Replacements in a nanobody designed against a Deinococcus receiver domain

The target was a receiver (REC) domain from Deinococcus.

Target sequence: MLPPPPTLSGTARRPLQVLLIDDNLADLLLAREAFAALGEQVGLTSYRSGGAALQALGQANAALPDVVLLDVNMPGLNGFEVLSTLKSDARLRPIPVVMLTTSGSREDVREAYARRANAYLLKSGDFGEFCADIRGFVQFWAGSELPH

Starting nanobody sequence: DVQLVESGGGSVQAGGSLRLSCAASGKTFNINIMGWFRQAPGKEREGVAAGLTSSSVTYYADSVKGRFTVSLDNAENTVYLQMNSLKPEDTALYYCAADVYSYRGNRPEDDFDYWGQGTQVTVSS

This is the structural model for those sequences.
């Protein structure tokens, strides 16, 4: 359900480009469903590992996302490590990184912001609420002035 | 409380086709996602294709896009994998898997809640 987005010169903004990094295939599919419901407002690219995402972003002519949604708990390179890597690279640092995770612990929240996350969202345990959260996420970021 | 039974595996020459099916039984009304994983000897298990029971949203591994099609029959609680243009590198044990929606803590070794025992696919050159 992705109607073709007309790209109009002048006042129309292009679809928000979201990069999702989450190793859980079920969560990734559910996220794709939630984003698909938003149609031409958003483009979604997803990776199941931090390493794969960082490799793609490191390519010379990589198209950079407008905002990154990043899961904390991933095998290998976990979300905090990915966050720190993104914020250490001068080219990638301006991209907002929003954590999307099941952990509500104060320690994880503090850690994310200490590593310069731009926001921290809890994954809802209800799919309807999750879809509403994704809609709010897209509305906020699509309405924001972004570095590129 | 959910059992998954795969069928349709076997041997085929490169370029051939196979259709896998997997029937779910038990408490199936909460299943939100069904799909297929595979594991070749000496390799890690990888997701091949999966779909939602409620929509046409799907996932395909890059290595199978354009060749494999996943489809779900919600009335029969069955997921299919149509495999065309098969290559020797598609040789693996194929597992059916199903998931019940839950935003649980992640990082289980398996992505899905329920797993079949697997069916062998062998593609010879």
């Amino acid at each position: 359900m992705l109607p073709p987005p007309p790209t109009l010169s002048g006042t129309a903004r292009r679809p928000l480009q979201v990069l999702l990094i989450d190793d859980n295939l079920a969560d990734l599919l559910l996220a794709r469903e939630a984003f698909a419901a938003l149609g031409e407002q958003v483009g979604l690219t997803s990776y199941r590992s931090g390493g794969a995402a960082l490799q793609a972003l490191g390519q010379a002519n990589a198209a950079l996302p407008d905002v990154v949604l990043l899961d904390v708990n991933m095998p290998g390179l976990n979300g905090f490590e990915v966050l720190s890597t993104l914020k250490s690279d001068a080219r990638l640092r301006p991209i907002p990184v929003v954590m999307l995770t099941t952990s509500g612990s104060r320690e994880d929240v503090r850690e994310a912001y200490a590593r310069r996350a731009n926001a921290y969202l809890l994954k809802s345990g209800d799919f309807g609420e999750f879809c509403a959260d994704i809609r709010g996420f897209v509305q906020f970021w699509a309405g924001s002035e972004l570095p590129h | 409380d959910v059992q998954l039974v795969e069928s349709g595996g076997g041997s085929v020459q490169a370029g051939g086709s196979l259709r896998l099916s997997c029937a779910a039984s038990g408490k199936t009304f909460n299943i939100n996602i069904m799909g297929w994983f595979r594991q070749a000897p000496g390799k890690e298990r990888e997701g091949v294709a999966a779909g939602l029971t409620s929509s046409s949203v799907t996932y395909y591994a890059d290595s199978v896009k354009g060749r494999f099609t996943v489809s779900l029959d919600n009335a029969e609680n069955t997921v299919y994998l149509q495999m065309n243009s098969l290559k020797p590198e598609d040789t693996a044990l194929y597992y059916c898997a199903a998931d019940v929606y839950s935003y649980r803590g992640n990082r289980p070794e398996d992505d899905f809640d329920y797993w079949g025992q697997g069916t062998q696919v062998t593609v010879s050159s």

The site on the target comprised a helical face with nonpolar L25, A26, L29, L30 and A36 and charged R32 and E33, together with helical F127 and F130 and loop residues including D23, R48 and K123 to D126. Numbering runs sequentially along each chain and follows no antibody scheme. All complexes were modeled, and the binding outcomes were predicted from them rather than measured. Each candidate was made from and compared with the parent, the best design up to that point.

The first candidate combined R107G, D111Y and F112P in the binder's CDR3. R107 had no stable contact, D111 touched target L25 and formed a salt bridge with target R48, and F112 lay against target L25 and A26. Predicted affinity decreased sharply, and no reliable pose emerged. Proline may have removed useful aromatic packing and distorted the loop, although no replacement was isolated.

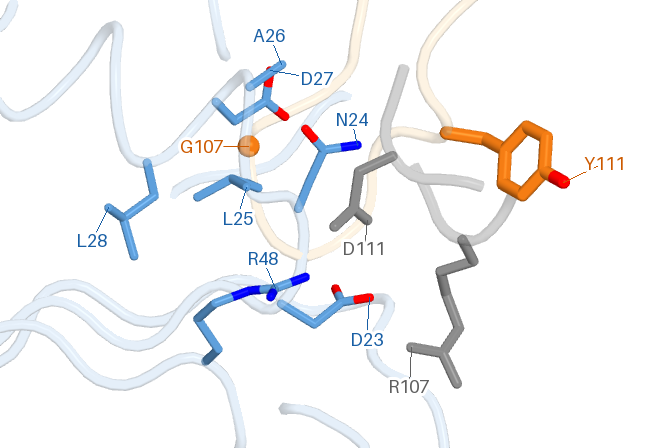
D111Y and R107G are laid onto the parent's pose near target L25, A26 and R48, with old side chains gray, new ones orange and target residues blue. Here and below, any dashes link polar atoms that lie close in one sampled model; the text counts only contacts that most of the models share.

V57K was next paired with D111Y. In CDR2, V57 had rested on target R32 and E33, while D111 had met target L25 and R48. This candidate was far inferior by the score and could not be placed confidently. Lysine may have been repelled by target R32, or tyrosine may have been too bulky at position 111.

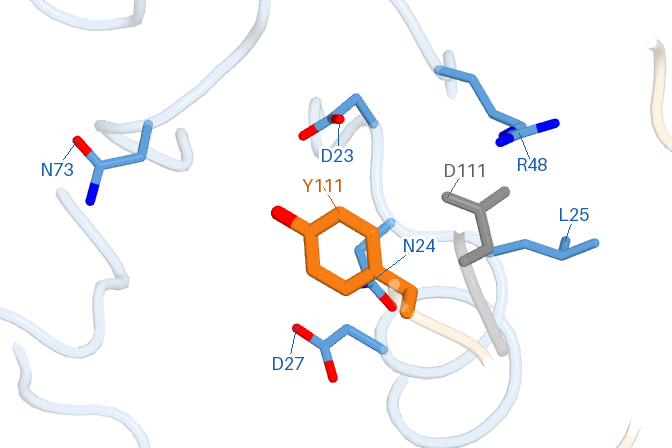
D111Y is overlaid on the parent's pose beside target D23, L25 and R48.

V57D changed the same valine over target R32 and E33, and N106Q changed a CDR3 residue that grazed target T102. The candidate was much less likely to bind, by the model, and its pose was uncertain. Aspartate possibly replaced nonpolar packing with repulsion from target E33.

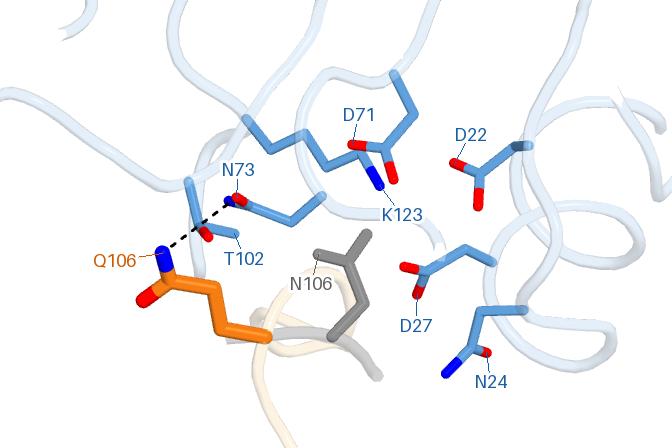
N106Q is shown near target D27, T102 and K123.

V57S, again over target R32 and E33, accompanied Y101R in CDR3. Y101 had contacted target L30 and F127 and hydrogen-bonded to the latter's backbone. The pair was predicted to diminish binding greatly, leaving no dependable pose. Both replacements reduced nonpolar surface, and arginine probably suited the hydrophobic patch poorly.

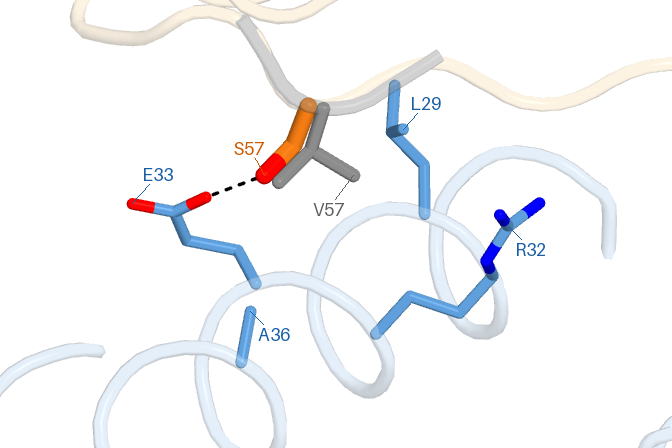
V57S is shown with target L29, R32, E33 and A36.

S54Y in CDR2 and D99E in CDR3 enlarged residues that had lightly touched target E33 and A26, respectively. A large decrease in predicted affinity followed. With no reliable pose, crowding against the helix remained only a possible explanation.

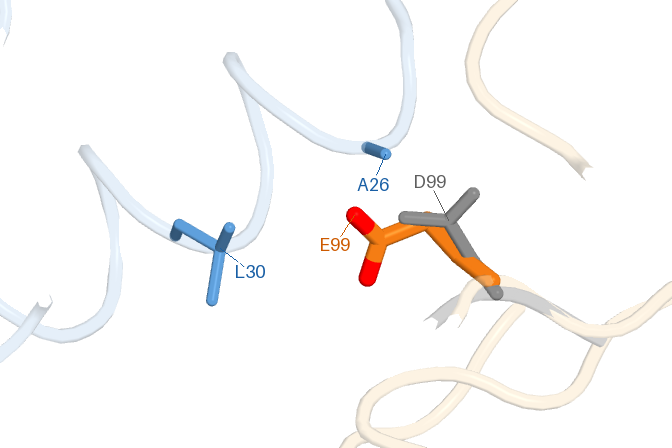
D99E is laid onto the parent's pose near target A26 and L30.

S54L and Y59I both fell in CDR2, where S54 had brushed target E33 and Y59 had covered target L25 and L29. The candidate was predicted to bind far more weakly, and its placement was unresolved. Isoleucine may not have spanned both leucines, or position 54 may have lacked room for a larger residue.

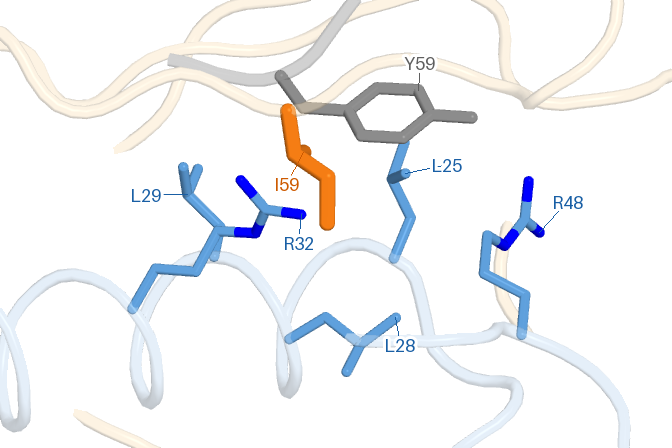
Y59I is shown beside target L25, L29 and R48.

L52V shortened a CDR2 side chain lying on target E33, and D99S replaced the aspartate skimming target A26. Predicted affinity increased, and this candidate became the parent. V52 reached target L29 as well as E33, S99 still skimmed target A26, and binder Y103 lost contact with target S124. Valine may have fitted the helix better, or removing a charge near nonpolar surface may have helped.

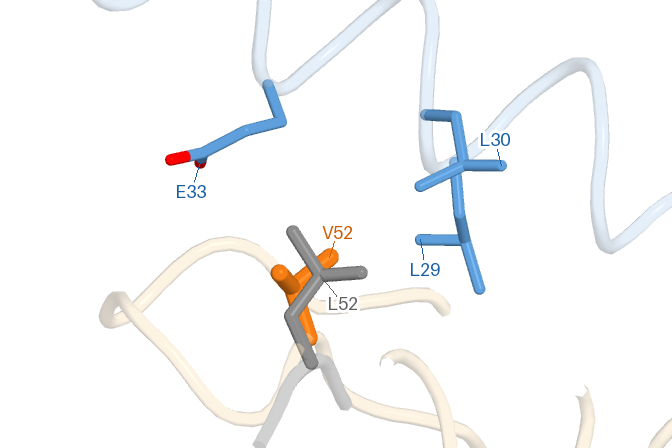
L52V is shown with target L29, L30 and E33.

V57I and T58S altered CDR2 neighbors. V57 had contacted target R32 and E33, and the T58 backbone had hydrogen-bonded to that arginine. The result was inferior by the score. Those contacts persisted and binder S54 gained a hydrogen bond to target E33, but V52 lost its packing on that glutamate and F112 lost target A26. The pair may have shifted how the binder sat on the helix.

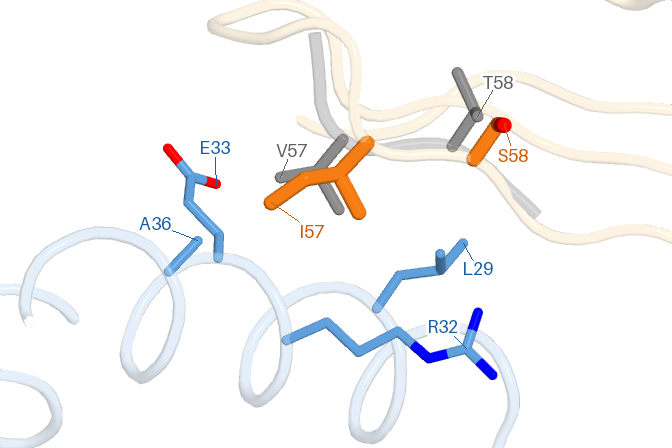
V57I and T58S are shown near target R32 and E33.

N32M in CDR1 was combined with Y103S in CDR3. N32 had only grazed target L30, and Y103 had rested on target G125. The candidate was predicted to bind more tightly and was carried forward. M32 packed against target L30 and F127, and S103 against target K123. Flexible, nonpolar methionine plausibly suited the hydrophobic patch, though its contribution was not separated from serine's.

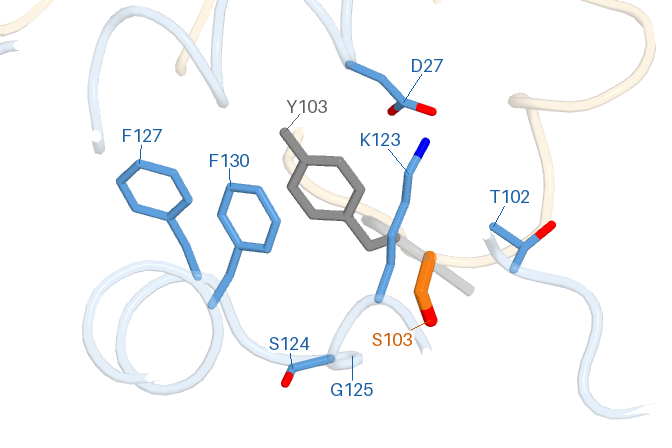
Y103S is shown among target K123, S124, G125 and F130.

S55Y and Y59F followed in CDR2. S55 had hydrogen-bonded to target E33, and Y59 now contacted target L25, L29 and R48. By the model, binding became much less likely, with no trustworthy pose. Tyrosine probably could not reproduce the short serine's bond, and losing the Y59 hydroxyl may also have mattered.

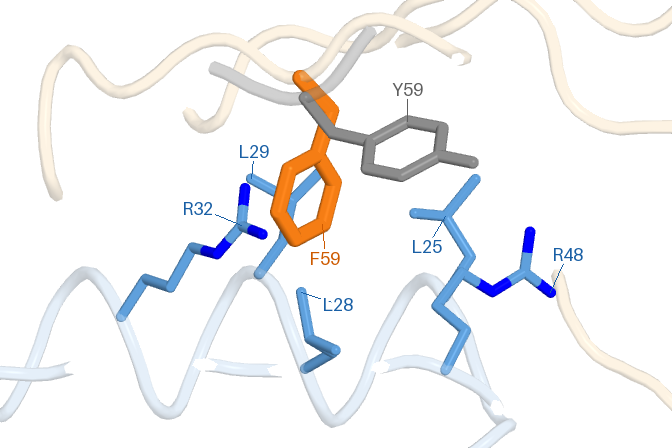
Y59F is overlaid on the parent's pose beside target L25, L29 and R48.

Another candidate carried T58I, Y101L and S103L. The T58 backbone had bonded to target R32, and S103 had touched target K123. Y101 had spread across target L30, S124 to F127 and F130, hydrogen-bonding to the S124 backbone. Predicted affinity decreased. I58 merely brushed target L29 and R32, and L101 retained only target F127, while L103 contacted target D27, L30, K123 and F130. The added packing apparently did not offset the lost aromatic coverage and hydrogen bonds.

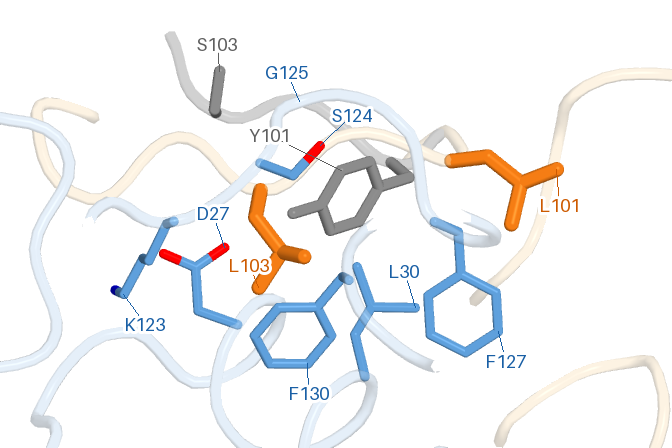
Y101L and S103L are shown with target L30, K123, F127 and F130.

T58S was then joined by P108G and D111G in CDR3. T58 had its backbone bond to target R32, P108 had no lasting contact, and D111 had touched target L25 and paired with target R48. This candidate was superior by the score and became the parent. S58 kept the bond, G108 still lacked a stable contact, and G111 grazed target N24 and A26. Binder D110 gained packing and a backbone-to-backbone hydrogen bond with target L25, despite nearing the like charge of target D23. The glycines may have let the loop settle closer to the helix.

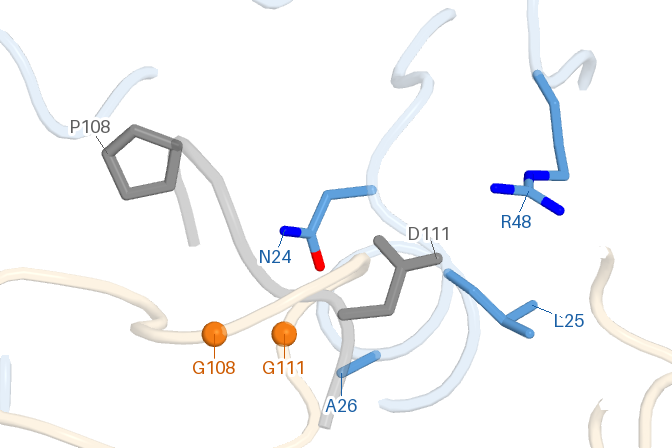
D111G and P108G are shown near target N24, L25, A26 and R48.

S55W replaced the serine bonded to target E33, and S103D replaced one that now only skimmed target G125. Together they were predicted to diminish binding severely. W55 made no consistent contact, D103 still skimmed target G125, and S58 lost its bond to target R32. As with tyrosine, a large ring at position 55 probably disrupted the polar contacts of CDR2.

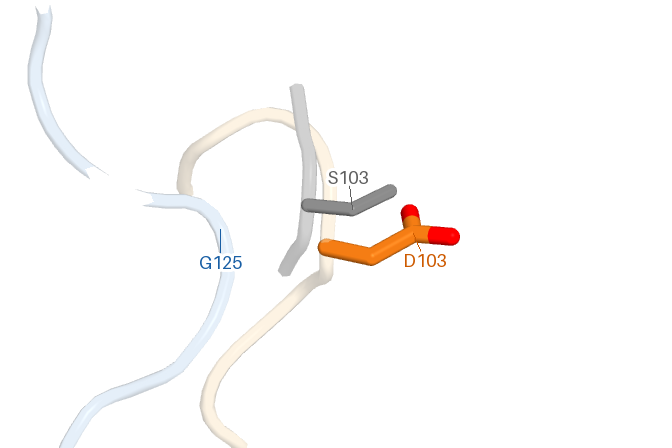
S103D is shown beside target G125.

A50S and V57Y changed CDR2, where A50 had lightly touched target L29 and V57 had lain on target R32 and E33. Weaker binding was predicted. S50 kept its light contact. Y57 packed against target L29 and R32 and hydrogen-bonded to the arginine, but the S58 backbone bond disappeared, suggesting that the ring displaced a better arrangement.

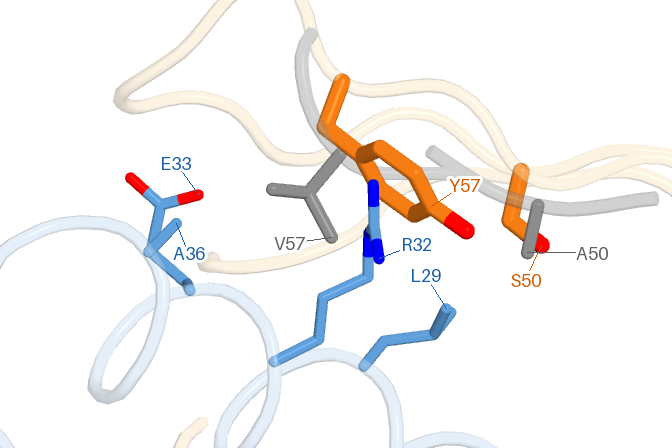
V57Y and A50S are shown with target L29, R32 and E33.

N30S, at a CDR1 position without stable contact, was paired with V57I over target R32 and E33. Predicted affinity was essentially unchanged, and the parent was retained. S30 gained no contact and I57 kept valine's partners, so the extra carbon appeared tolerable in this setting.

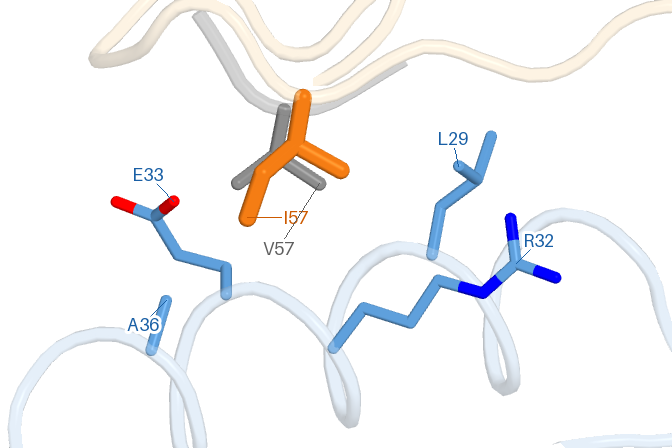
V57I is shown near target L29, R32, E33 and A36.

The best design carried N32M, L52V, T58S, D99S, Y103S, P108G and D111G. It was predicted to bind far more tightly than the starting nanobody, with a confidently modeled interface.

Final sequence: DVQLVESGGGSVQAGGSLRLSCAASGKTFNIMIMGWFRQAPGKEREGVAAGVTSSSVSYYADSVKGRFTVSLDNAENTVYLQMNSLKPEDTALYYCAASVYSSRGNRGEDGFDYWGQGTQVTVSS

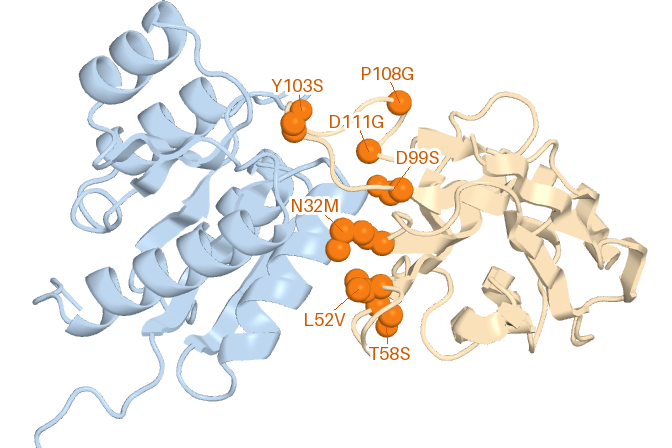
The whole final complex is shown with the target pale blue, the binder pale orange and side chains that differ from the start as orange spheres.

The predictions favored nonpolar coverage of target L25, A26, L29, L30 and F127, supplied by binder M32, I33 and V52 and the aromatic rings of Y59, Y101 and F112. Along target R32 and E33, they favored compact binder residues: a hydrogen-bonding serine at 55, valine or possibly isoleucine at 57, and an intact backbone bond from 58. Glycines at 108 and 111 accompanied a loop in which D110 bonded to the backbone of target L25 and A26 and took over the salt bridge with target R48. Candidates fared worse with bulky residues at 54, 55 or 111, with charged, polar or aromatic residues at 57, or without Y59, Y101 or F112. Because replacements always came in combinations, each of these preferences remained an inference.